Client: Which surface does this minibinder cover on its target, a thioredoxin family protein from Cytophagales?

The target sequence is: MKKWIIVVLTGMSISGWAQTVQDFTLTNVVDGSKVSLSGFTNCKGIAIIFTSNECPYDVQYRDRIKMLNDQYTGTIQFLLINSHQETRENEKAMIQKHRSWNLAIPYLSDKDQVAMECLGARKSPEAFLLKKNGKEHIIVYQGAIDDNPLIKTDVNNAFLKIAIDQMLASKKVEISENRAAGCTIRKKQK

The 65-residue starting binder is: QKEEPSKEDRKVMIRLLKKARELMEKEDEEPSEELEEYMKILMPFLKYYGREFPGFEELLKKFRQ

Predicted structure:
């Protein structure tokens, strides 16, 4: 029955559900300021990287995150979000660790895991690239920063960078999702 | 507890540890730049997972600053 194929081609029921990101407000532990997605009106997009103080995958990516932030200064707003619950990941520890990194990137505390739930983050590091859609944001990339967490000099696919470049060129992000290698962010007990 | 590294990442870590041990056996004094680079990769994983790797303690004694 060929006609039922046409009804199924309302494909919107099965198509990738482009998620509008609900706005959230988190504290930047560096200076105590409050940061919301809606407050970034002068950038082309927002790159959120869920990260930690102690996860070795996060440690390996710190220099690469700095390089990406430096490359897209003024165009893409980078944000680091820590949604981990361990004592070594609390706000006091976040402040101390951020000082050692010498990064000019906001470090947002998500101890109630609001941002983690809004974005569906599960790993640290896990990157999210947000494109502006009017006053809202949509996820155009979710996944690994690149394809080689251990050896930064042997990267073949720079997933996040490619996604940023495609978005800035007004192109569809060709690889919109992949699996991040990292430490699991454990959900807070409800 | 802490999540284990992937099988592929383990293989890379084991190869890097083997190379670091080989360099340590050749170097009786100051660590080479190559040894330092391998230890930069290895140290965060070993500290975080608390795993025992053959010869790692010897490498730490020589490399510790």
């Amino acid at each position: 029955m060929k006609k039922w194929i046409i009804v199924v081609l309302t494909g919107m029921s099965i198509s990738g559900w482009a998620q509008t990101v609900q706005d959230f407000t988190l504290t930047n532990v560096v200076d105590g300021s409050k940061v919301s997605l809606s407050g970034f009106t002068n950038c082309k997009g927002i790159a959120i990287i869920f990260t930690s103080n102690e996860c070795p995958y996060d440690v390996q990516y710190r220099d690469r995150i700095k390089m990406l932030n430096d490359q897209y200064t003024g165009t893409i707003q980078f944000l680091l979000i820590n949604s981990h619950q361990e004592t070594r990941e609390n706000e006091k520890a976040m402040i101390q660790k951020h000082r050692s990194w010498n990064l000019a990137i906001p470090y947002l505390s998500d101890k109630d895991q609001v941002a983690m739930e809004c974005l569906g983050a599960r790993k640290s590091p896990e990157a999210f690239l947000l494109k502006k859609n009017g006053k809202e944001h949509i996820i155009v990339y979710q996944g690994a920063i690149d394809d080689n967490p251990l050896i930064k000099t042997d990267v073949n696919n720079a997933f996040l960078k490619i996604a940023i470049d495609q978005m800035l060129a007004s192109k569809k992000v060709e690889i919109s999702e992949n699996r991040a290698a990292g430490c699991t962010i454990r959900k807070k007990q409800k | 507890q802490k999540e284990e590294p992937s099988k592929e990442d383990r293989k890379v870590m084991i190869r890097l540890l083997k190379k670091a041990r080989e360099l340590m056996e050749k170097e009786d004094e100051e660590p080479s730049e190559e040894l330092e680079e391998y230890m930069k990769i290895l140290m965060p994983f070993l500290k975080y997972y608390g795993r025992e790797f053959p010869g790692f303690e010897e490498l730490l004694k020589k490399f510790r600053q």

Consultant: It covers a helical patch formed by the target's Pro56, Tyr57, Val59 and Gln60, along with loops bearing Glu54, Cys55, Leu150, Ile151 and Cys183. The binder meets these with its first two helices and its N-terminal loop. All structures and binding effects here are computed rather than measured, and may be mistaken.

Client: With that as the baseline, what does Gln1Met+Asp9Lys do?

Consultant: It is predicted to weaken binding greatly. In the baseline, Gln1 makes a backbone hydrogen bond to the target's Arg186, while Asp9, in helix 1, hydrogen-bonds to target Tyr57 and lies against it and Leu150. The variant cannot be placed reliably. A long, positive lysine probably cannot replace aspartate as a hydrogen-bond acceptor, though either mutation could contribute.

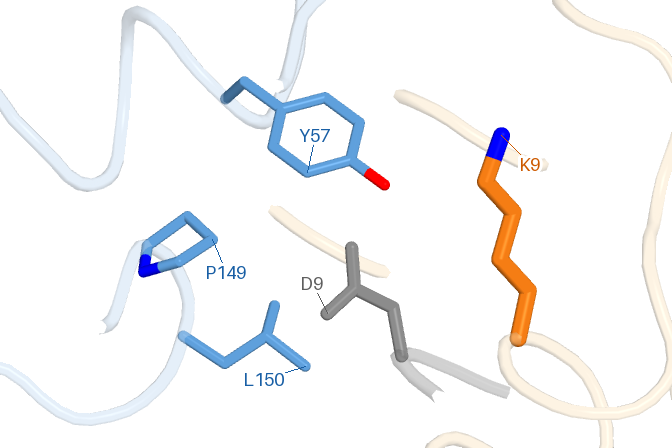
Asp9Lys is overlaid on the baseline pose, with the old side chain gray, the new one orange, and target Tyr57, Pro149 and Leu150 blue. Throughout, dashed lines are the polar contacts of just the one model drawn; the text follows the consensus of the predictions, so the two can differ.

Client: What about Pro5Trp+Phe45Trp?

Consultant: Predicted affinity is lower. Pro5, in the N-terminal loop, only grazes target Tyr57, but Phe45, in helix 2, nestles among the target's Pro56, Tyr57, Gln60 and Leu150. No dependable binding position emerges with the tryptophans, perhaps because their larger rings fit poorly.

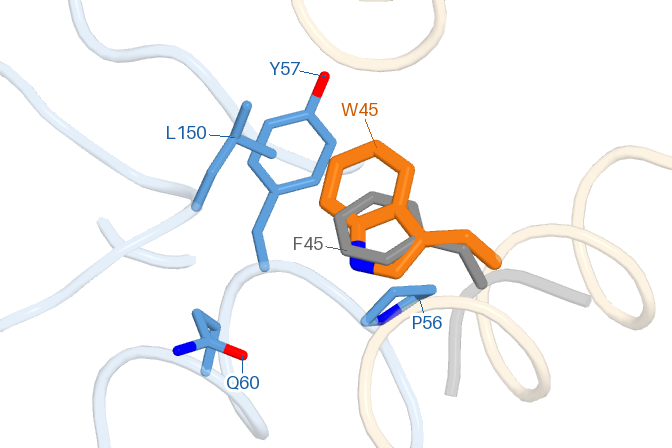
Phe45Trp is shown with target Pro56, Tyr57, Gln60 and Leu150.

Client: How does Glu3Asn+Asp9Val fare?

Consultant: It scores below the baseline. Glu3 forms a salt bridge with target Lys123 and hydrogen bonds with target Thr184. Asparagine lacks its charge, and valine's side chain cannot keep Asp9's hydrogen bond to target Tyr57. Either loss might matter, but the new contacts are uncertain.

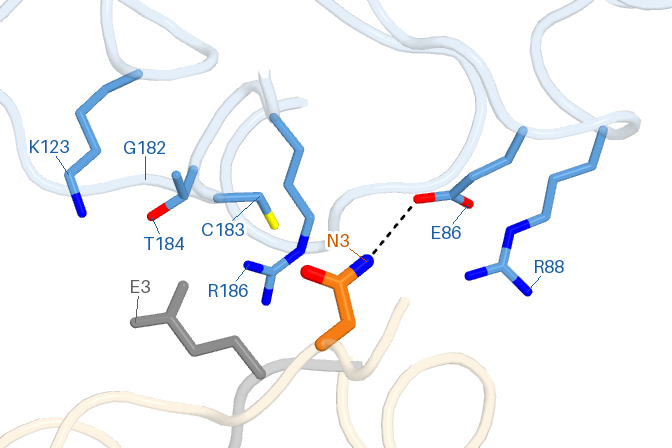
Glu3Asn appears with target Glu86, Arg88, Lys123, Gly182, Cys183, Thr184 and Arg186.

Client: And Glu30Lys+Pro44Ile?

Consultant: Computed binding goes up, and this design becomes the baseline. Loop position 30 has no lasting target contact before or after. Ile44 meets the target's Pro56 and Val59 as proline does, and may suit that nonpolar spot while making helix 2 more regular.

The binder also shifts. Its Tyr38 reaches target Ile151, its Tyr48 reaches target Arg88, and its Glu3 swaps target Lys123 for Arg186 as a salt-bridge partner. Gln1's hydrogen bond disappears, as does Glu3's to the backbone of target Thr184. Neither mutation can be credited alone.

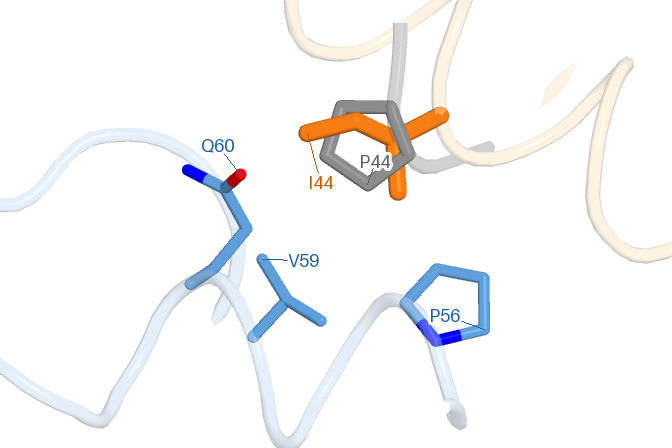
Pro44Ile is drawn beside target Pro56, Val59 and Gln60.

Client: What happens with Asp9Pro+Tyr48Ala?

Consultant: That design is predicted to bind far worse. Tyr48, in helix 2, spreads across the target's Glu54, Cys55, Pro56, Arg88 and Cys183, a surface alanine is too small to cover. Proline removes the group that bonds to target Tyr57 and may distort helix 1. The variant finds no convincing placement.

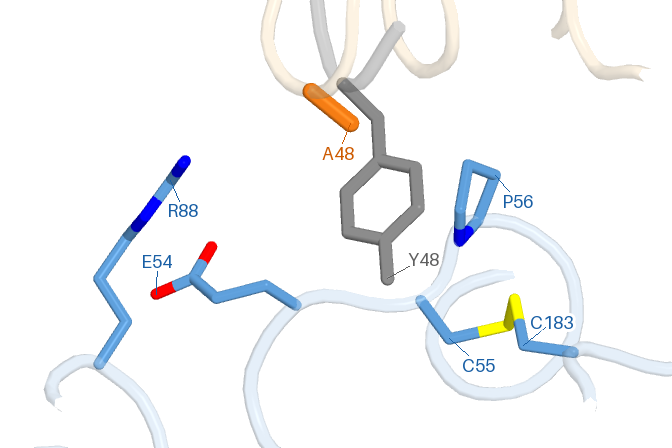
Tyr48Ala is shown with target Glu54, Cys55, Pro56, Arg88 and Cys183.

Client: How does Lys2Arg+Phe45Ser compare?

Consultant: Predicted affinity is much lower. Lys2 only brushes target Arg88, and arginine keeps its charge. The likelier cause is replacing Phe45's ring, which rests against the target's Pro56, Tyr57 and Leu150, with a small polar serine. Where the binder then sits is unclear.

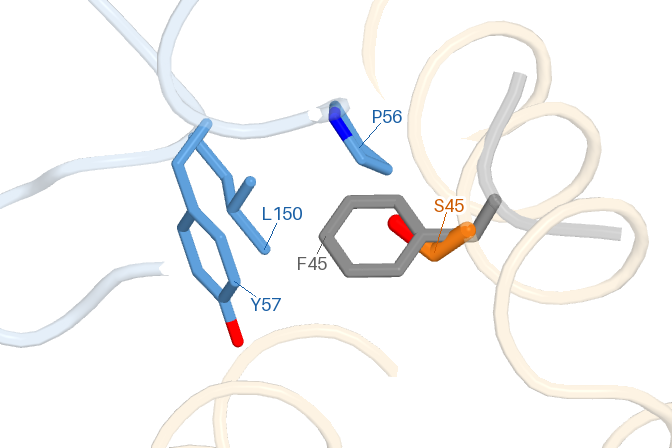
Phe45Ser appears among target Pro56, Tyr57 and Leu150.

Client: What does Lys2His+Arg15Tyr do?

Consultant: It is predicted to strengthen binding, so both mutations carry forward. His2 loses lysine's faint contact with target Arg88, and position 15, in helix 1, stays unengaged. The contacts don't explain the gain, although less positive charge near that arginine might help.

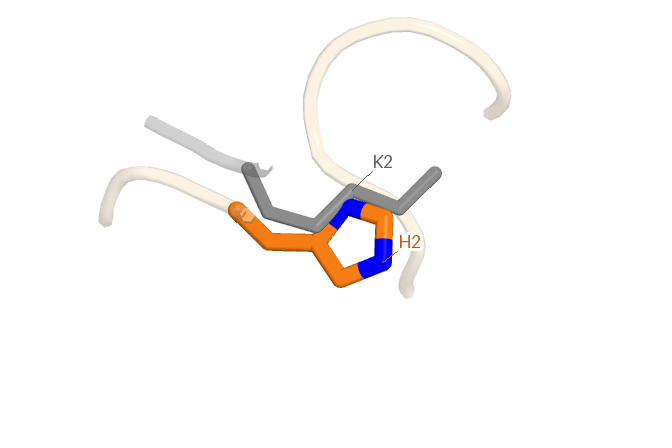
Lys2His is shown with no target residue near enough to draw.

Client: And Val12Ala+Tyr15His?

Consultant: Computed binding goes down. Val12, in helix 1, sits against target Leu150, which the shorter alanine scarcely reaches. Neither tyrosine nor histidine at 15 holds a consistent contact here. Reduced hydrophobic packing is a plausible cause, though the pair doesn't isolate it.

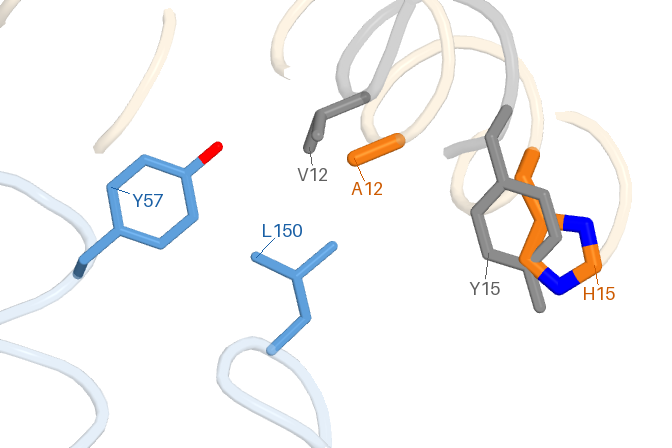
Val12Ala+Tyr15His is drawn with target Tyr57 and Leu150.

Client: What about Phe45Ile+Tyr48Ile?

Consultant: It scores far below the baseline. Phe45 spans the target's Pro56, Tyr57 and Leu150, while Tyr48 covers the neighboring target patch around Cys55 and Cys183. With isoleucines, no reliable complex is predicted. Hydrophobicity alone seems insufficient, since these branched side chains lack the reach and flat faces of the rings.

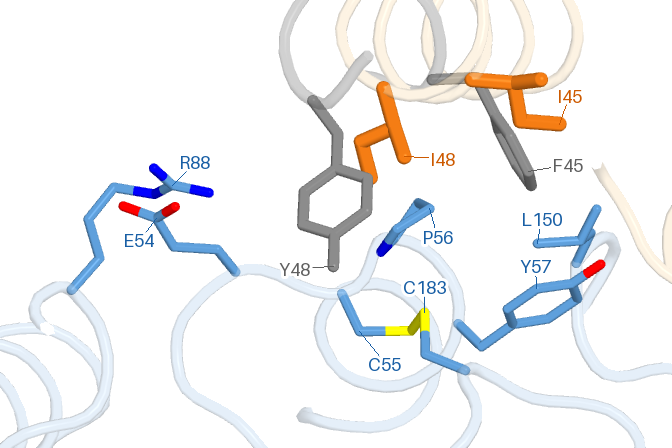
Phe45Ile+Tyr48Ile appears with target Glu54, Cys55, Pro56, Tyr57, Arg88, Leu150 and Cys183.

Client: How does Tyr38Trp+Phe45Tyr fare?

Consultant: Computed binding goes down sharply. Tyr38, in helix 2, leans on target Ile151, and Phe45 occupies the largely nonpolar site between target Pro56, Tyr57 and Leu150. Both stay aromatic, yet the placement becomes uncertain. A hydroxyl at 45 may be costly to bury, or tryptophan may crowd position 38.

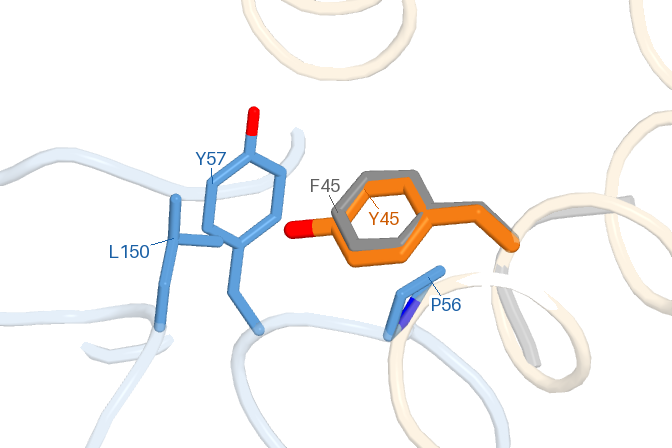
Phe45Tyr is shown beside target Pro56, Tyr57 and Leu150.

Client: What happens with Tyr49Phe+Phe56Tyr?

Consultant: Predicted affinity is higher, making this the baseline. Tyr49, in helix 2, has no persistent contact at this stage, whereas phenylalanine lightly touches target Pro56. The binder's own position 56, in helix 3, stays out of the interface, and its Tyr15 now settles against target Leu150. Shedding a hydroxyl near a nonpolar proline may help, as might changes within the binder's fold.

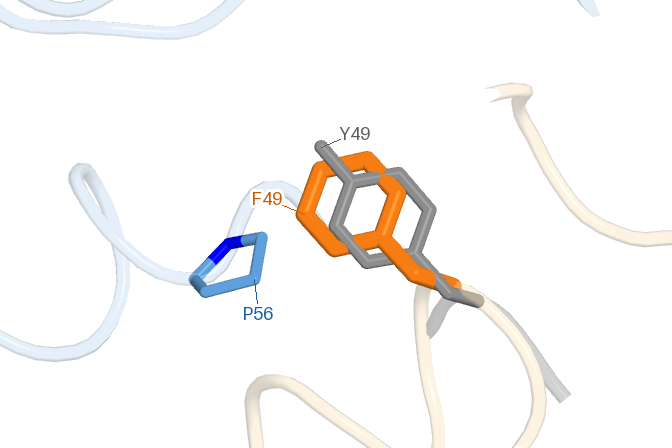
Tyr49Phe is drawn with target Pro56.

Client: And Glu3Pro+Ile41Ala+Phe53Leu?

Consultant: This design is predicted to bind better, and all three mutations are kept. Pro3 makes no regular contact, giving up glutamate's salt bridge to target Arg186 but also its closeness to the like-charged target Glu86. In helix 2, Ile41 presses against the target's Gln60 and Leu150, which alanine only skims. Loop position 53 remains unengaged, while the binder's Leu16 gains contact with target Leu150. Relief of repulsion or repacking around that leucine could account for the gain.

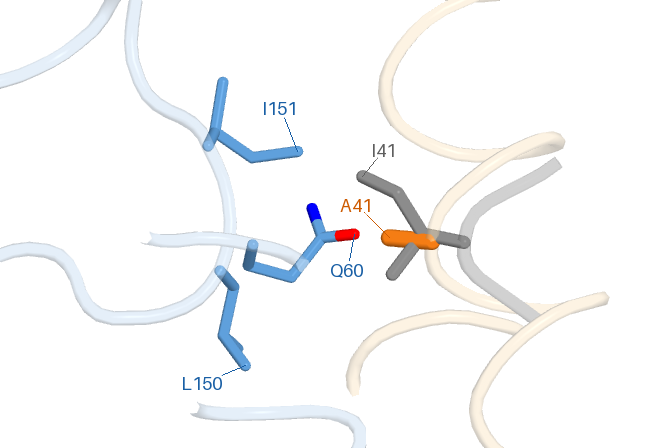
Ile41Ala appears with target Gln60, Leu150 and Ile151.

Client: What does Met13Ile+Met24Leu do?

Consultant: It is predicted to weaken binding. Both positions lie in helix 1 and lack sustained target contacts before and after, so the interface offers no explanation. The flexible methionines may suit the binder's own packing better.

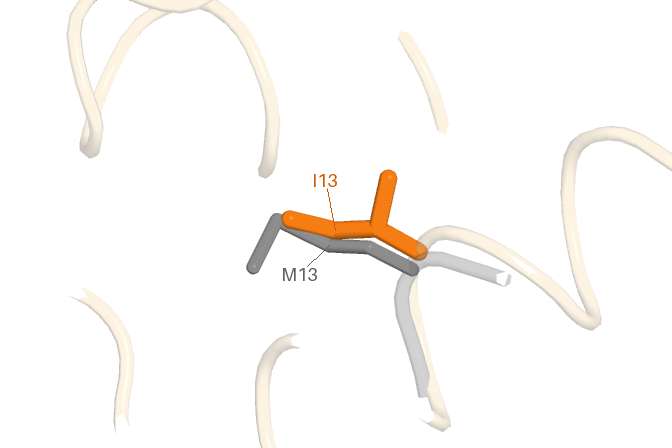
Met13Ile is shown without target residues, as none lies close enough.

Client: How does Glu37Lys+Phe49Ser compare?

Consultant: It is predicted to bind much worse. Glu37, in helix 2, lies against target Ile151, and Phe49 grazes target Pro56. The variant has no trustworthy binding position. Reversing the charge at 37 or losing the ring at 49 could be responsible, but these modest contacts don't fully explain so large a drop.

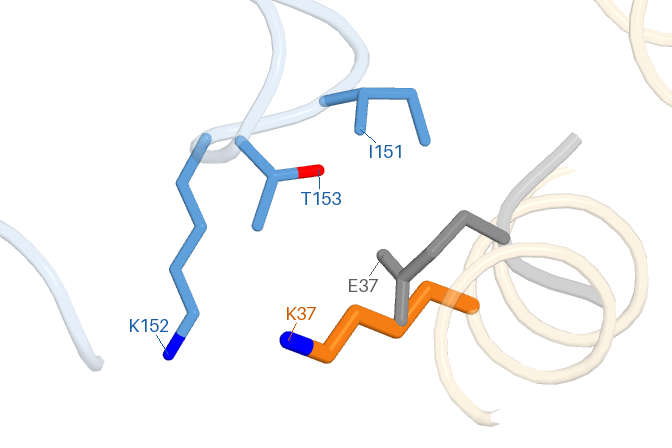
Glu37Lys is drawn near target Ile151, Lys152 and Thr153.

Client: What about Asp9Trp+Tyr38Phe?

Consultant: Predicted affinity is far lower. Asp9 hydrogen-bonds to target Tyr57, and Tyr38 contacts target Ile151, but their replacements cannot be located with confidence. Phenylalanine removes only a hydroxyl, so exchanging a small hydrogen-bond acceptor for bulky tryptophan looks the likelier cause.

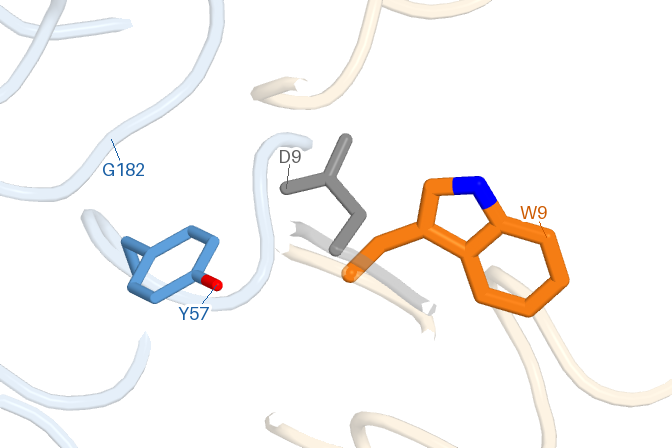
Asp9Trp appears beside target Tyr57 and Gly182.

Client: How does Tyr15Val+Glu37Asp+Phe45Trp fare?

Consultant: It scores far below the baseline. The binder still docks, but Val15 hardly reaches target Leu150 and Asp37 hardly reaches target Ile151, where the longer originals make full contact. Trp45 keeps the target's Pro56 and Tyr57 but loses Leu150. Together, these changes suggest a loosened hold on the target's hydrophobic loop.

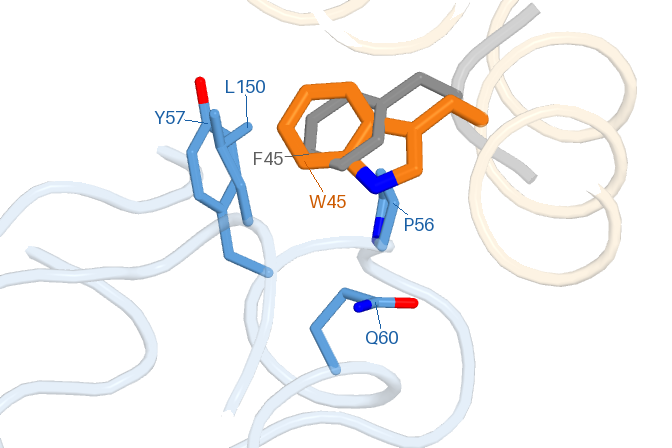
Phe45Trp is drawn among target Pro56, Tyr57, Gln60 and Leu150.

Client: Which design comes out best overall?

Consultant: The one carrying Lys2His+Glu3Pro+Arg15Tyr+Glu30Lys+Ile41Ala+Pro44Ile+Tyr49Phe+Phe53Leu+Phe56Tyr. It is predicted to bind far better than the starting binder, and its interface is modelled with confidence.

Its sequence is: QHPEPSKEDRKVMIYLLKKARELMEKEDEKPSEELEEYMKALMIFLKYFGRELPGYEELLKKFRQ

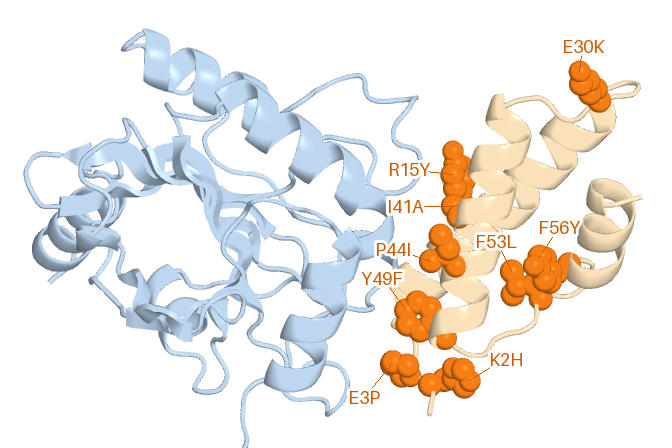
The whole final complex shows the target in pale blue and the binder in pale orange, with side chains that differ from the start as orange spheres.

Client: So what does this target want from a binder?

Consultant: The predictions favor nonpolar coverage of two neighboring areas. Around target Pro56, the binder's Ile44 extends to target Val59, its Phe45 bridges to target Tyr57 and Leu150, and its Tyr48 lays a ring over target Glu54 and Cys55. On the target's hydrophobic loop, Leu150 is surrounded by the binder's Val12, Tyr15 and Leu16, while Ile151 meets the binder's Glu37 and Tyr38. These side chains appear to need enough length to reach, although alanine is tolerated at 41. Polar support comes from binder Asp9, hydrogen-bonded to target Tyr57, and binder Glu8, salt-bridged to target Arg179.

The predictions disfavor every design that replaces Asp9, Phe45 or Tyr48, even with another aromatic at 45, as well as those that shorten the side chains at 12, 15 or 37 or pair lysine at 37 with serine at 49. Because the mutations always come in groups, each single-position preference remains an inference.